A helix lies beside extended strands at this site on a bacterial chemotaxis phosphatase CheX-like domain-containing protein, and greasy side chains mingle with amides and charges. The problem for a nanobody is to cover the nonpolar surface without stranding polar groups that lose their water. Every structure and outcome here is a model's prediction, plausible but unmeasured.

Target sequence: MKMELIQPFINAADAVFAEALQAPTKIVDLTMDEETYRRKGVAAHILIKGEIEGRVILDLAPDVAMKVASHLAGAEVPESDQVVRETVCELANMVIGNSVTLLNDQGFRFKVFPPEVHMNEQGLAGSVDTEAMVMCIETPCGPAYLNLALHYLRRRRRERDATPVAE

Starting nanobody: QVQLVESGGGLVQAGGSLRLSCAASGSISSYKMIGWYRQAPGKQRELVAAILSSDKITYADSVKGRFTLSRDNAKNTVYLQMNSLKPEDTAVYYCNVWDYESYWGQGTQVTVSS

Backbone model:
């Protein structure tokens, strides 16, 4: 697992939820999935291509997504698929924005595609990426899942091989 | 900044045991992740075991059932009990704490001879 690729997205996701919900968050689970991820509900899939490539999935159970959407709207959003979809998409864009800034500062060149949002417990269930990591962040609205599968392209290998040992 | 000092590495025969310790200069009870990584010569640094902020512990598949991670918050120390050691476990072992930034120790060498 390449922590220097993963950490910006973990930091961004944790910070985005803490800021959005104005409350602390906790990491409650971390799984090194080898092959298959089962989507929990409303999921934003973010494709990344370039010197870093792979994808990021931000995934919320439907009731969690509705609670987050209601909190951000300042009003109940009990059933609208459009508002819930837009909320998860916007959260994913915020995670991308924070992560891209950190990775660009390290000199990586890549493109991030707009999030694709899926609205059921299926769809991306067949994430077949090896070396995927699934992290669960507990929020006041319930758990949020971050599924990361990222790797370097070969031509940048020397700059991505190791985290500094000591400072 | 938090300072981390690893200890407990050494040379051991296959099937043996070692206990690694990581002493932190400050409280470790509130970090998002605390754990151990290892790096063998010519390989990437890999996660071995981590304690999450929920107190759940996760292990790499290669060490499950053989290694046990624990901590003592009163002593600001994290322990890795390594049993049934194999030559493949030979690496420099690093302690890490993470709370938006990563802090690493200098590492301790573990060498497992056949």
């Amino acid at each position: 697992m390449k922590m220097e690729l993963i950490q910006p997205f973990i930091n961004a996701a944790d910070a985005v939820f803490a800021e959005a919900l104005q409350a602390p968050t906790k990491i409650v689970d971390l799984t090194m999935d080898e092959e298959t991820y089962r989507r929990k509900g409303v999921a934003a899939h973010i494709l990344i291509k370039g010197e870093i490539e792979g994808r990021v999935i931000l995934d919320l159970a439907p009731d969690v997504a509705m609670k987050v959407a209601s909190h951000l709207a300042g009003a109940e959003v009990p059933e609208s698929d459009q508002v819930v979809r837009e909320t998860v998409c916007e959260l994913a864009n915020m995670v991308i924005g924070n992560s891209v800034t950190l990775l660009n500062d390290q000199g990586f060149r890549f493109k991030v595609f707009p999030p694709e949002v899926h609205m059921n417990e299926q769809g991306l269930a067949g994430s077949v990426d090896t070396e995927a990591m699934v992290m669960c962040i507990e929020t006041p609205c319930g758990p949020a899942y971050l599924n990361l599968a990222l790797h370097y392209l070969r031509r940048r290998r020397r700059e991505r091989d190791a985290t500094p040992v000591a400072e | 900044q938090v300072q981390l000092v690893e200890s407990g590495g050494g040379l051991v025969q296959a099937g043996g045991s070692l206990r690694l310790s990581c002493a932190a200069s400050g409280s470790i009870s509130s970090y998002k992740m605390i754990g151990w990584y290892r790096q063998a010569p010519g390989k990437q640094r890999e996660l071995v075991a981590a304690i999450l902020s929920s107190d759940k512990i996760t292990y790499a598949d290669s060490v499950k059932g053989r290694f046990t991670l624990s901590r003592d918050n009163a002593k600001n120390t994290v322990y890795l009990q390594m049993n049934s050691l194999k030559p493949e476990d030979t690496a420099v072992y690093y302690c890490n704490v993470w709370d938006y930034e990563s802090y690493w120790g200098q590492g301790t060498q573990v060498t497992v001879s056949s």

Numbering is sequential along each chain and follows no antibody scheme. Substitutions are always in the nanobody, and each round builds on the best design so far, called the parent sequence.

Round 1 makes L52→V in CDR2 and W98→F in CDR3. The starting design has no reliable pose, so neither old residue has known contacts. The variant ranks far better and becomes the parent sequence. V52 rests against target I27 and V28, while F98 lies across target I10, N11, D14 and I27. Smaller hydrophobes may fit more easily here, though neither substitution can be credited alone.

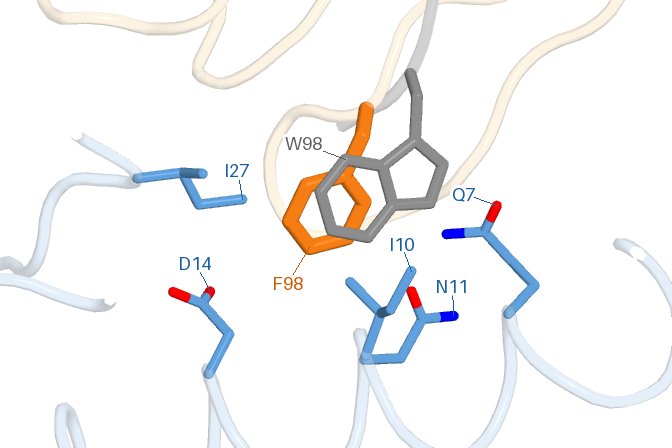
W98→F with target Q7, I10, N11, D14 and I27, showing the old side chain in gray, the new in orange and the target in blue. These views use one predicted model apiece and draw its polar contacts as dashes; the text goes by what most predictions agree on, which may be fewer bonds.

Round 2 combines M33→I in CDR1, Y59→L in CDR2 and S102→N in CDR3. M33 grazes target L30, Y59 has no lasting contact, and S102 sits against target Q7. This combination ranks worse and is dropped. I33 meets target I27, L59 makes no steady contact, and N102 hydrogen-bonds to target Q7. These contacts do not explain the decline.

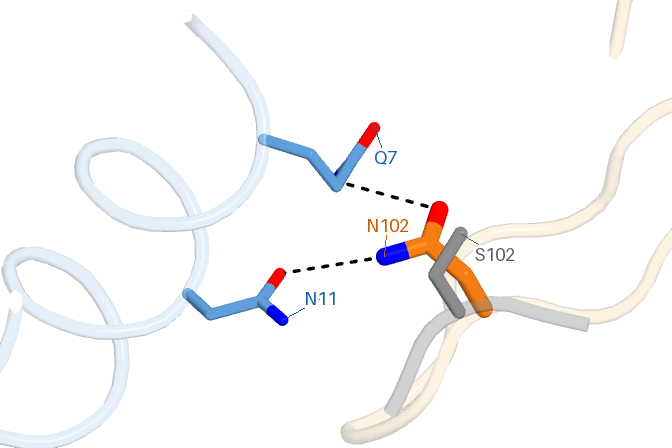
S102→N beside target Q7 and N11.

Round 3 takes M33→I alone, replacing the methionine that brushes target L30. It ranks far worse, and the parent sequence stays. No dependable pose emerges, so this background may accommodate a stiff, branched side chain poorly.

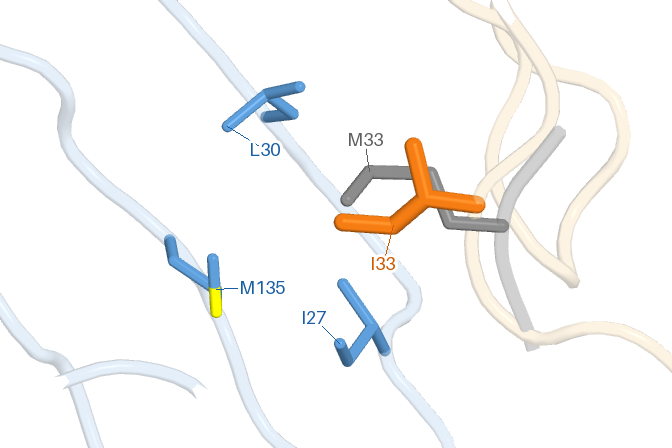
M33→I near target I27, L30 and M135.

Round 4 pairs Y59→L, at a position without steady contact, with S102→N, where serine touches target Q7. The pair ranks worse and is set aside. L59 skims target M32, and N102 hydrogen-bonds to target Q7 and N11. Losing the tyrosine might offset those bonds, but the effects are not separated.

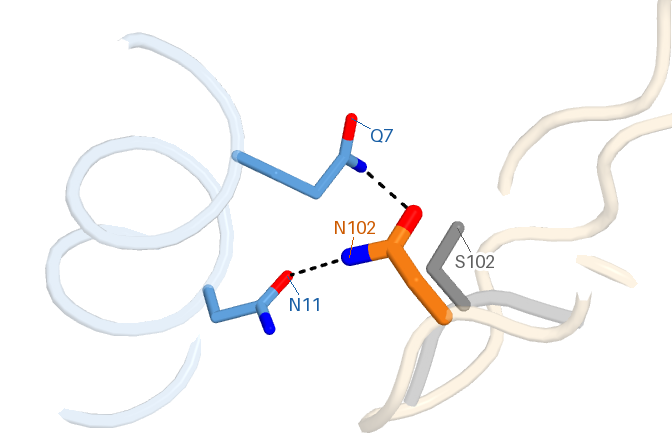
S102→N with target Q7 and N11.

Round 5 joins M33→I and S102→N, whose old side chains lie by target L30 and Q7 respectively. Ranking worse, it is not kept. I33 contacts target I27, N102 bonds to target Q7 and N11, and nanobody D61 is no longer near the like charge of target E34. The drop is smaller than with I33 alone, suggesting that N102 helps hold the pose.

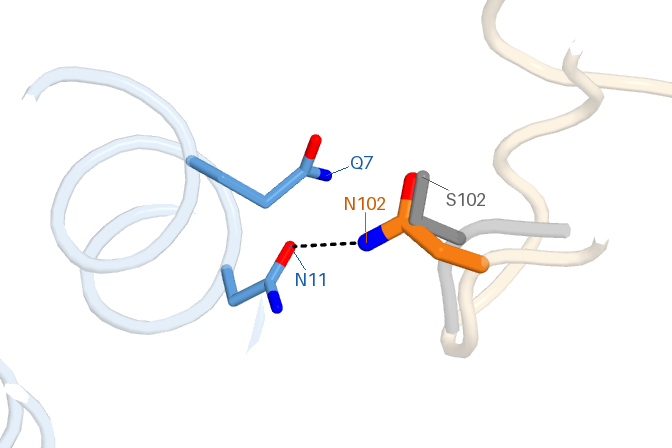
S102→N and neighboring target Q7 and N11.

Round 6 makes D99→L and S102→N in CDR3. D99 has no steady partner, and S102 leans on target Q7. The result ranks worse, leaving the parent sequence unchanged. L99 finds no partner either, and N102 again bonds to target Q7 and N11. Nanobody K32 loses a hydrogen bond to target T25, which may contribute.

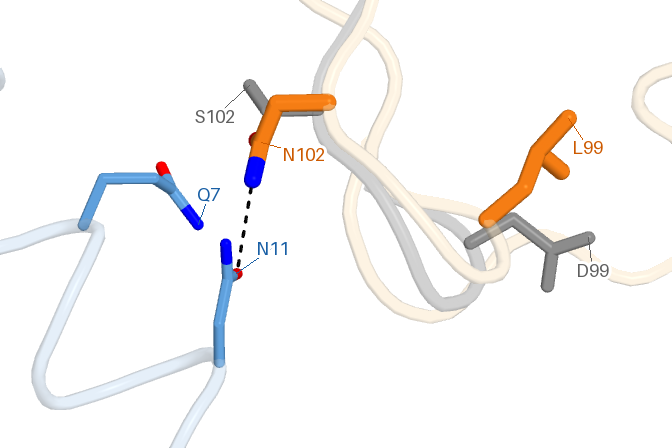
S102→N and D99→L, with target Q7 and N11.

Round 7 changes CDR2 with S54→T and K56→L. S54 touches target V28 and hydrogen-bonds to its backbone, while K56 forms a salt bridge with target D29. This variant ranks worse and is discarded. T54 keeps the serine's interactions, but L56 only brushes target V28 and D29. The likely cost is the salt bridge, since leucine offers a carboxylate nothing to pair with.

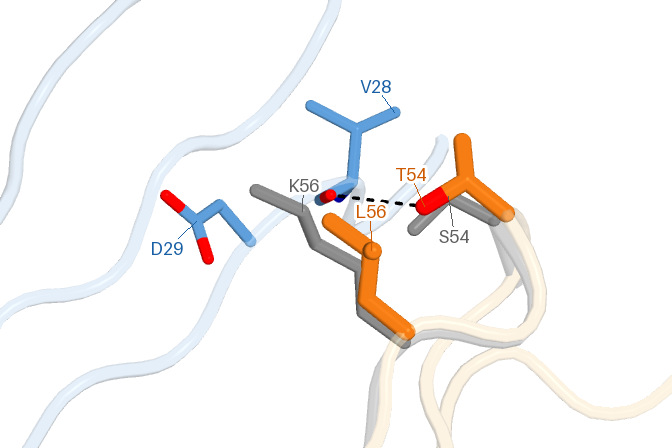
S54→T and K56→L beside target V28 and D29.

Round 8 brings together Y31→F in CDR1 with Y100→G and S102→N in CDR3. Neither tyrosine has a steady contact, and S102 rests on target Q7. The design ranks better, and all three substitutions carry forward. F31 has no lasting contact, G100 grazes target D14, and N102 bonds to target Q7 and N11. Those amide bonds also occur in designs that rank worse, so the gain probably involves a tyrosine replacement, perhaps glycine letting the loop settle.

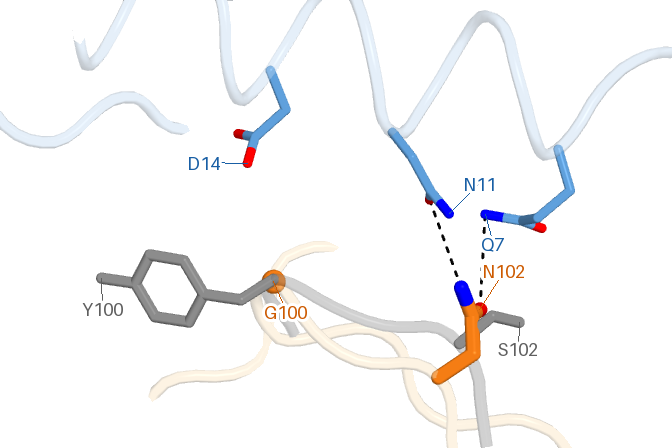
S102→N and Y100→G, with target Q7, N11 and D14.

Round 9 makes S53→R, S54→A and F98→Y. The CDR2 serines hydrogen-bond to the backbone of target I27 and V28, and F98 covers target I10, N11, D14 and I27. It ranks far worse and is dropped. R53 keeps the backbone-to-backbone bond with target I27 but puts positive charge beside target K26, and A54 loses contact. Y98 hydrogen-bonds to target D14 but leaves I10, while nanobody N102 loses its hydrogen bonds. Repulsion, missing serine hydroxyls and poorer nonpolar cover could all contribute.

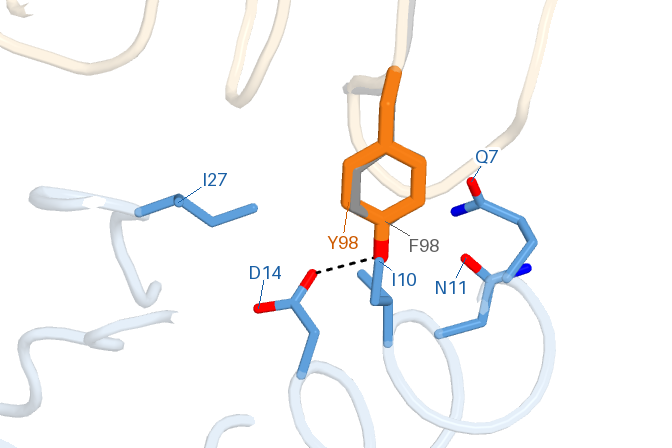
F98→Y among target Q7, I10, N11, D14 and I27.

Round 10 introduces F98→K and G100→S, replacing the ring over target I10 and I27 and the glycine near target D14. The parent sequence stays, as the variant ranks far worse. It has no reliable pose. Lysine probably suits the greasy isoleucines poorly, and serine may restrict the loop.

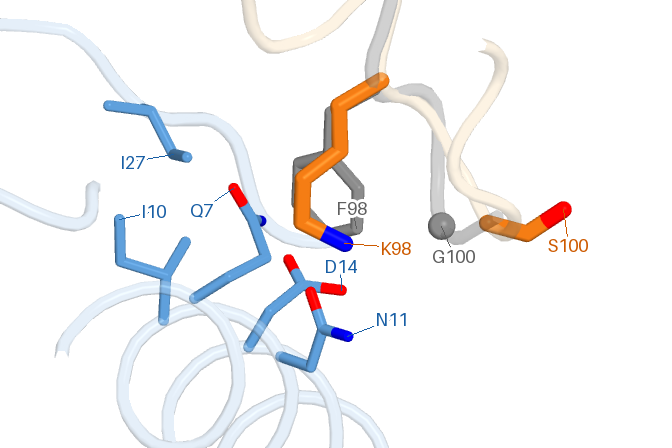
Overlay of F98→K and G100→S with target Q7, I10, N11, D14 and I27.

Round 11 tests N96→G at the base of CDR3, where the asparagine has no steady target contact. It ranks better and becomes the parent sequence. G96 makes no contact either, and nanobody V52 slips off target D29. The interface does not explain the gain, which may come from how the loop folds.

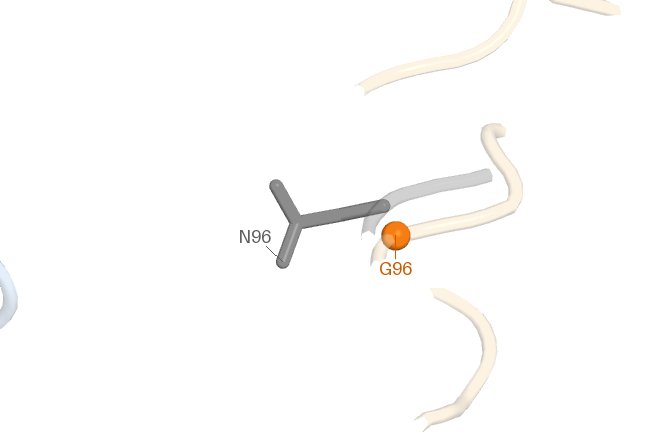
N96→G, with no target residue near enough to draw.

Round 12 isolates F98→L, at the ring spanning target I10, N11, D14 and I27. Leucine ranks worse and is not retained. It only brushes target I10, N11 and I27, and hydrogen bonds from nanobody K32 to target T25 and nanobody N102 to target N11 disappear. Hydrophobicity alone seems insufficient, and the broad ring may also position its neighbors.

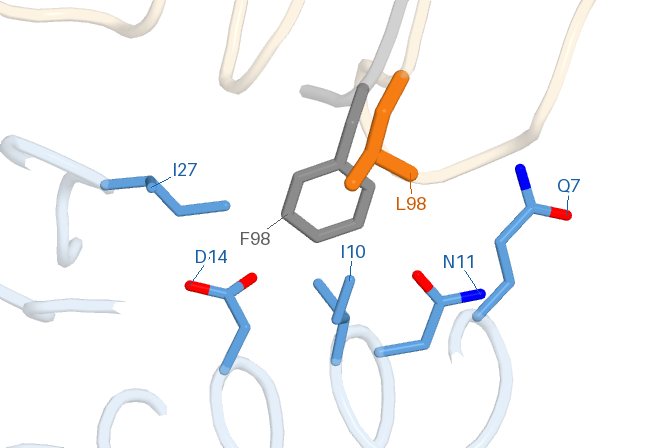
F98→L among target Q7, I10, N11, D14 and I27.

Round 13 combines M33→I and D99→L. M33 now grazes target I27 and L30, while D99 lacks a steady partner. Together they rank better, and both enter the parent sequence. I33 sits against target I27, L99 has no lasting contact, and nanobody V52 regains target D29. Each substitution appears in earlier designs that rank worse, so their value seems to depend on each other or on the altered background, including the CDR3 glycines.

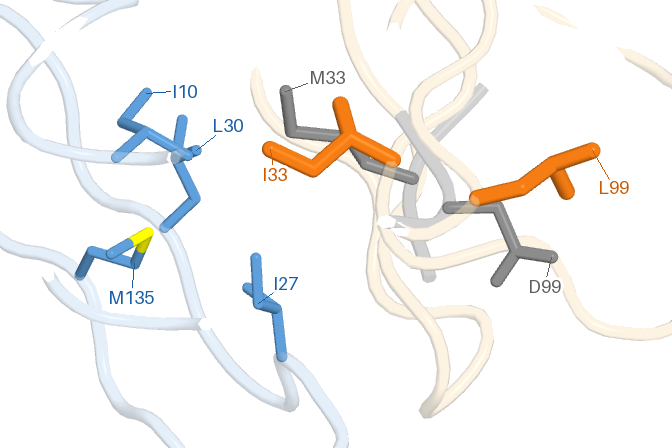
M33→I and D99→L, with target I10, I27, L30 and M135.

Round 14 makes I33→A, S53→A and F98→L. I33 and F98 both contact target I27, F98 also covers the helix, and S53 touches target K26 and bonds to the I27 backbone. The variant ranks far worse and is set aside. A33 hardly reaches target I27, A53 keeps only the backbone-to-backbone bond, and L98 makes glancing contacts from target M3 to M135. Nanobody L99 moves onto target I10, D14 and I27, while nanobody K32 and R45 lose bonds to the target backbone. The smaller side chains probably let the interface rearrange.

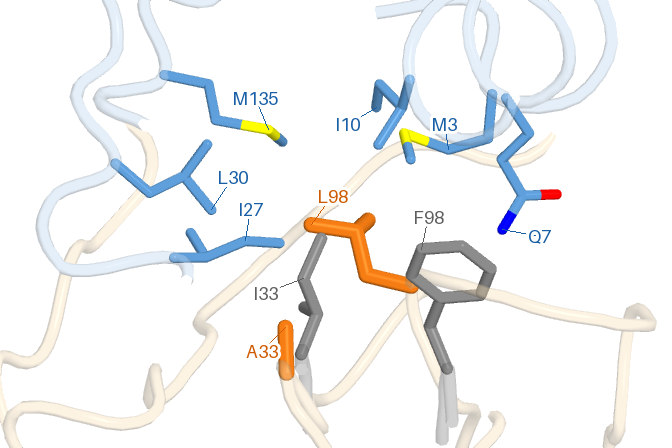
Overlay of F98→L and I33→A with target M3, Q7, I10, I27, L30 and M135.

Round 15 applies S54→T, F98→V and G100→R. The old residues respectively bond to the backbone of target V28, cover target I10, N11, D14 and I27, and graze target D14. This set ranks far worse and is discarded. The pose shifts, and none of the new residues holds a steady contact. Since T54 keeps its bond in round 7, the CDR3 changes are the likelier cause.

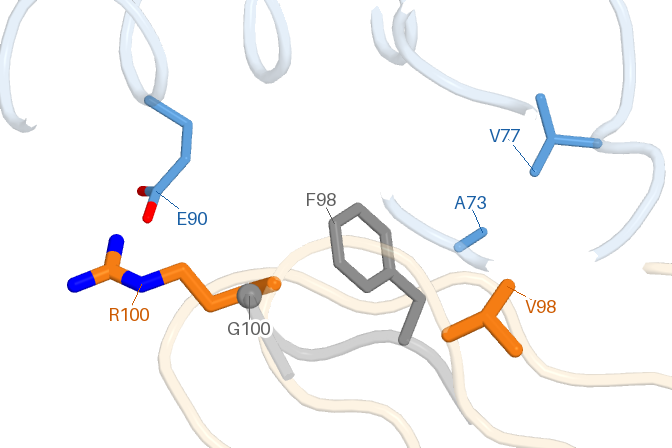
Overlay of F98→V and G100→R with target A73, V77 and E90.

Round 16 makes E101→D in CDR3, shortening a side chain with no steady target contact. It ranks far worse, so the parent sequence stands. No reliable pose remains. Contacts offer no explanation, though aspartate could favor a different loop shape.

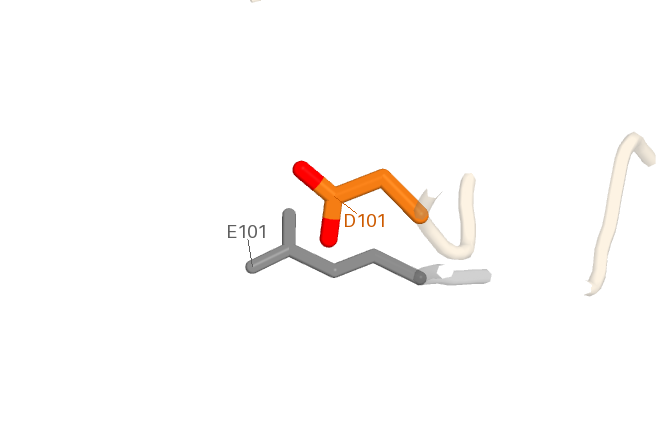
E101→D, with no target residue near enough to draw.

Round 17 makes K32→R in CDR1, Y59→V and F98→I. K32 forms a salt bridge with target D14, hydrogen-bonds to T25 and touches I27. Y59 skims target M32, and F98 spans target I10, N11, D14 and I27. The variant ranks far worse and is dropped. It has no dependable pose, perhaps because the ring is lost or arginine cannot match lysine's geometry.

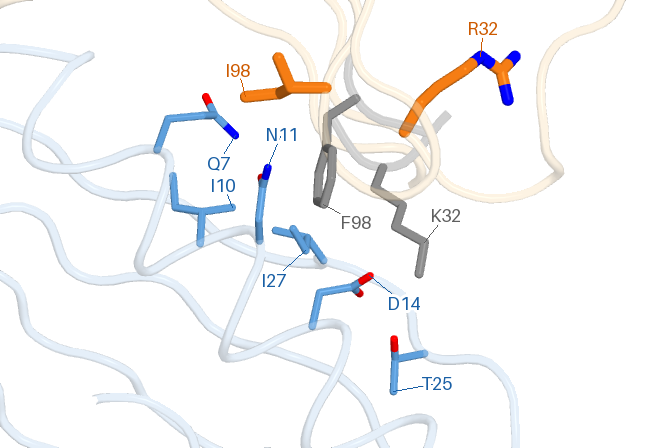
Overlay of K32→R and F98→I with target Q7, I10, N11, D14, T25 and I27.

The best design comes from round 13 and ranks far better than the start, with a confidently predicted interface. It carries Y31→F, M33→I, L52→V, N96→G, W98→F, D99→L, Y100→G and S102→N.

Final nanobody: QVQLVESGGGLVQAGGSLRLSCAASGSISSFKIIGWYRQAPGKQRELVAAIVSSDKITYADSVKGRFTLSRDNAKNTVYLQMNSLKPEDTAVYYCGVFLGENYWGQGTQVTVSS

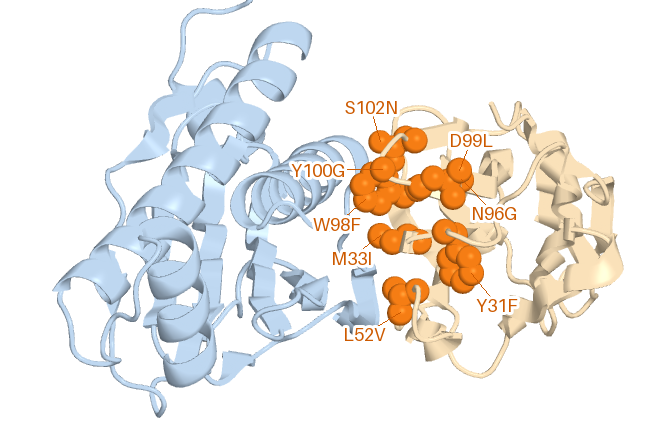
The final complex, with the target pale blue, the nanobody pale orange and side chains that differ from the start as orange spheres.

The predictions favor phenylalanine at nanobody position 98, bridging target I10 and I27, with compact hydrophobes at 52 and, in the right background, 33. Around these, they favor small hydroxyl side chains at nanobody 53 and 54 for the target strand's backbone, lysines at 32 and 56 for target D14 and D29, and an amide at 102 for target Q7 and N11. In the framework, untested here, nanobody Y37, R45 and L47 meet target M3, while L47 and A60 cover target M32.

The predictions disfavor replacing the F98 ring with an aliphatic or charged side chain, and probably also placing positive charge beside target K26 or leaving target D29 unpaired. Even CDR3 positions without target contacts matter, with glycine preferred to asparagine at 96 and glutamate to aspartate at 101.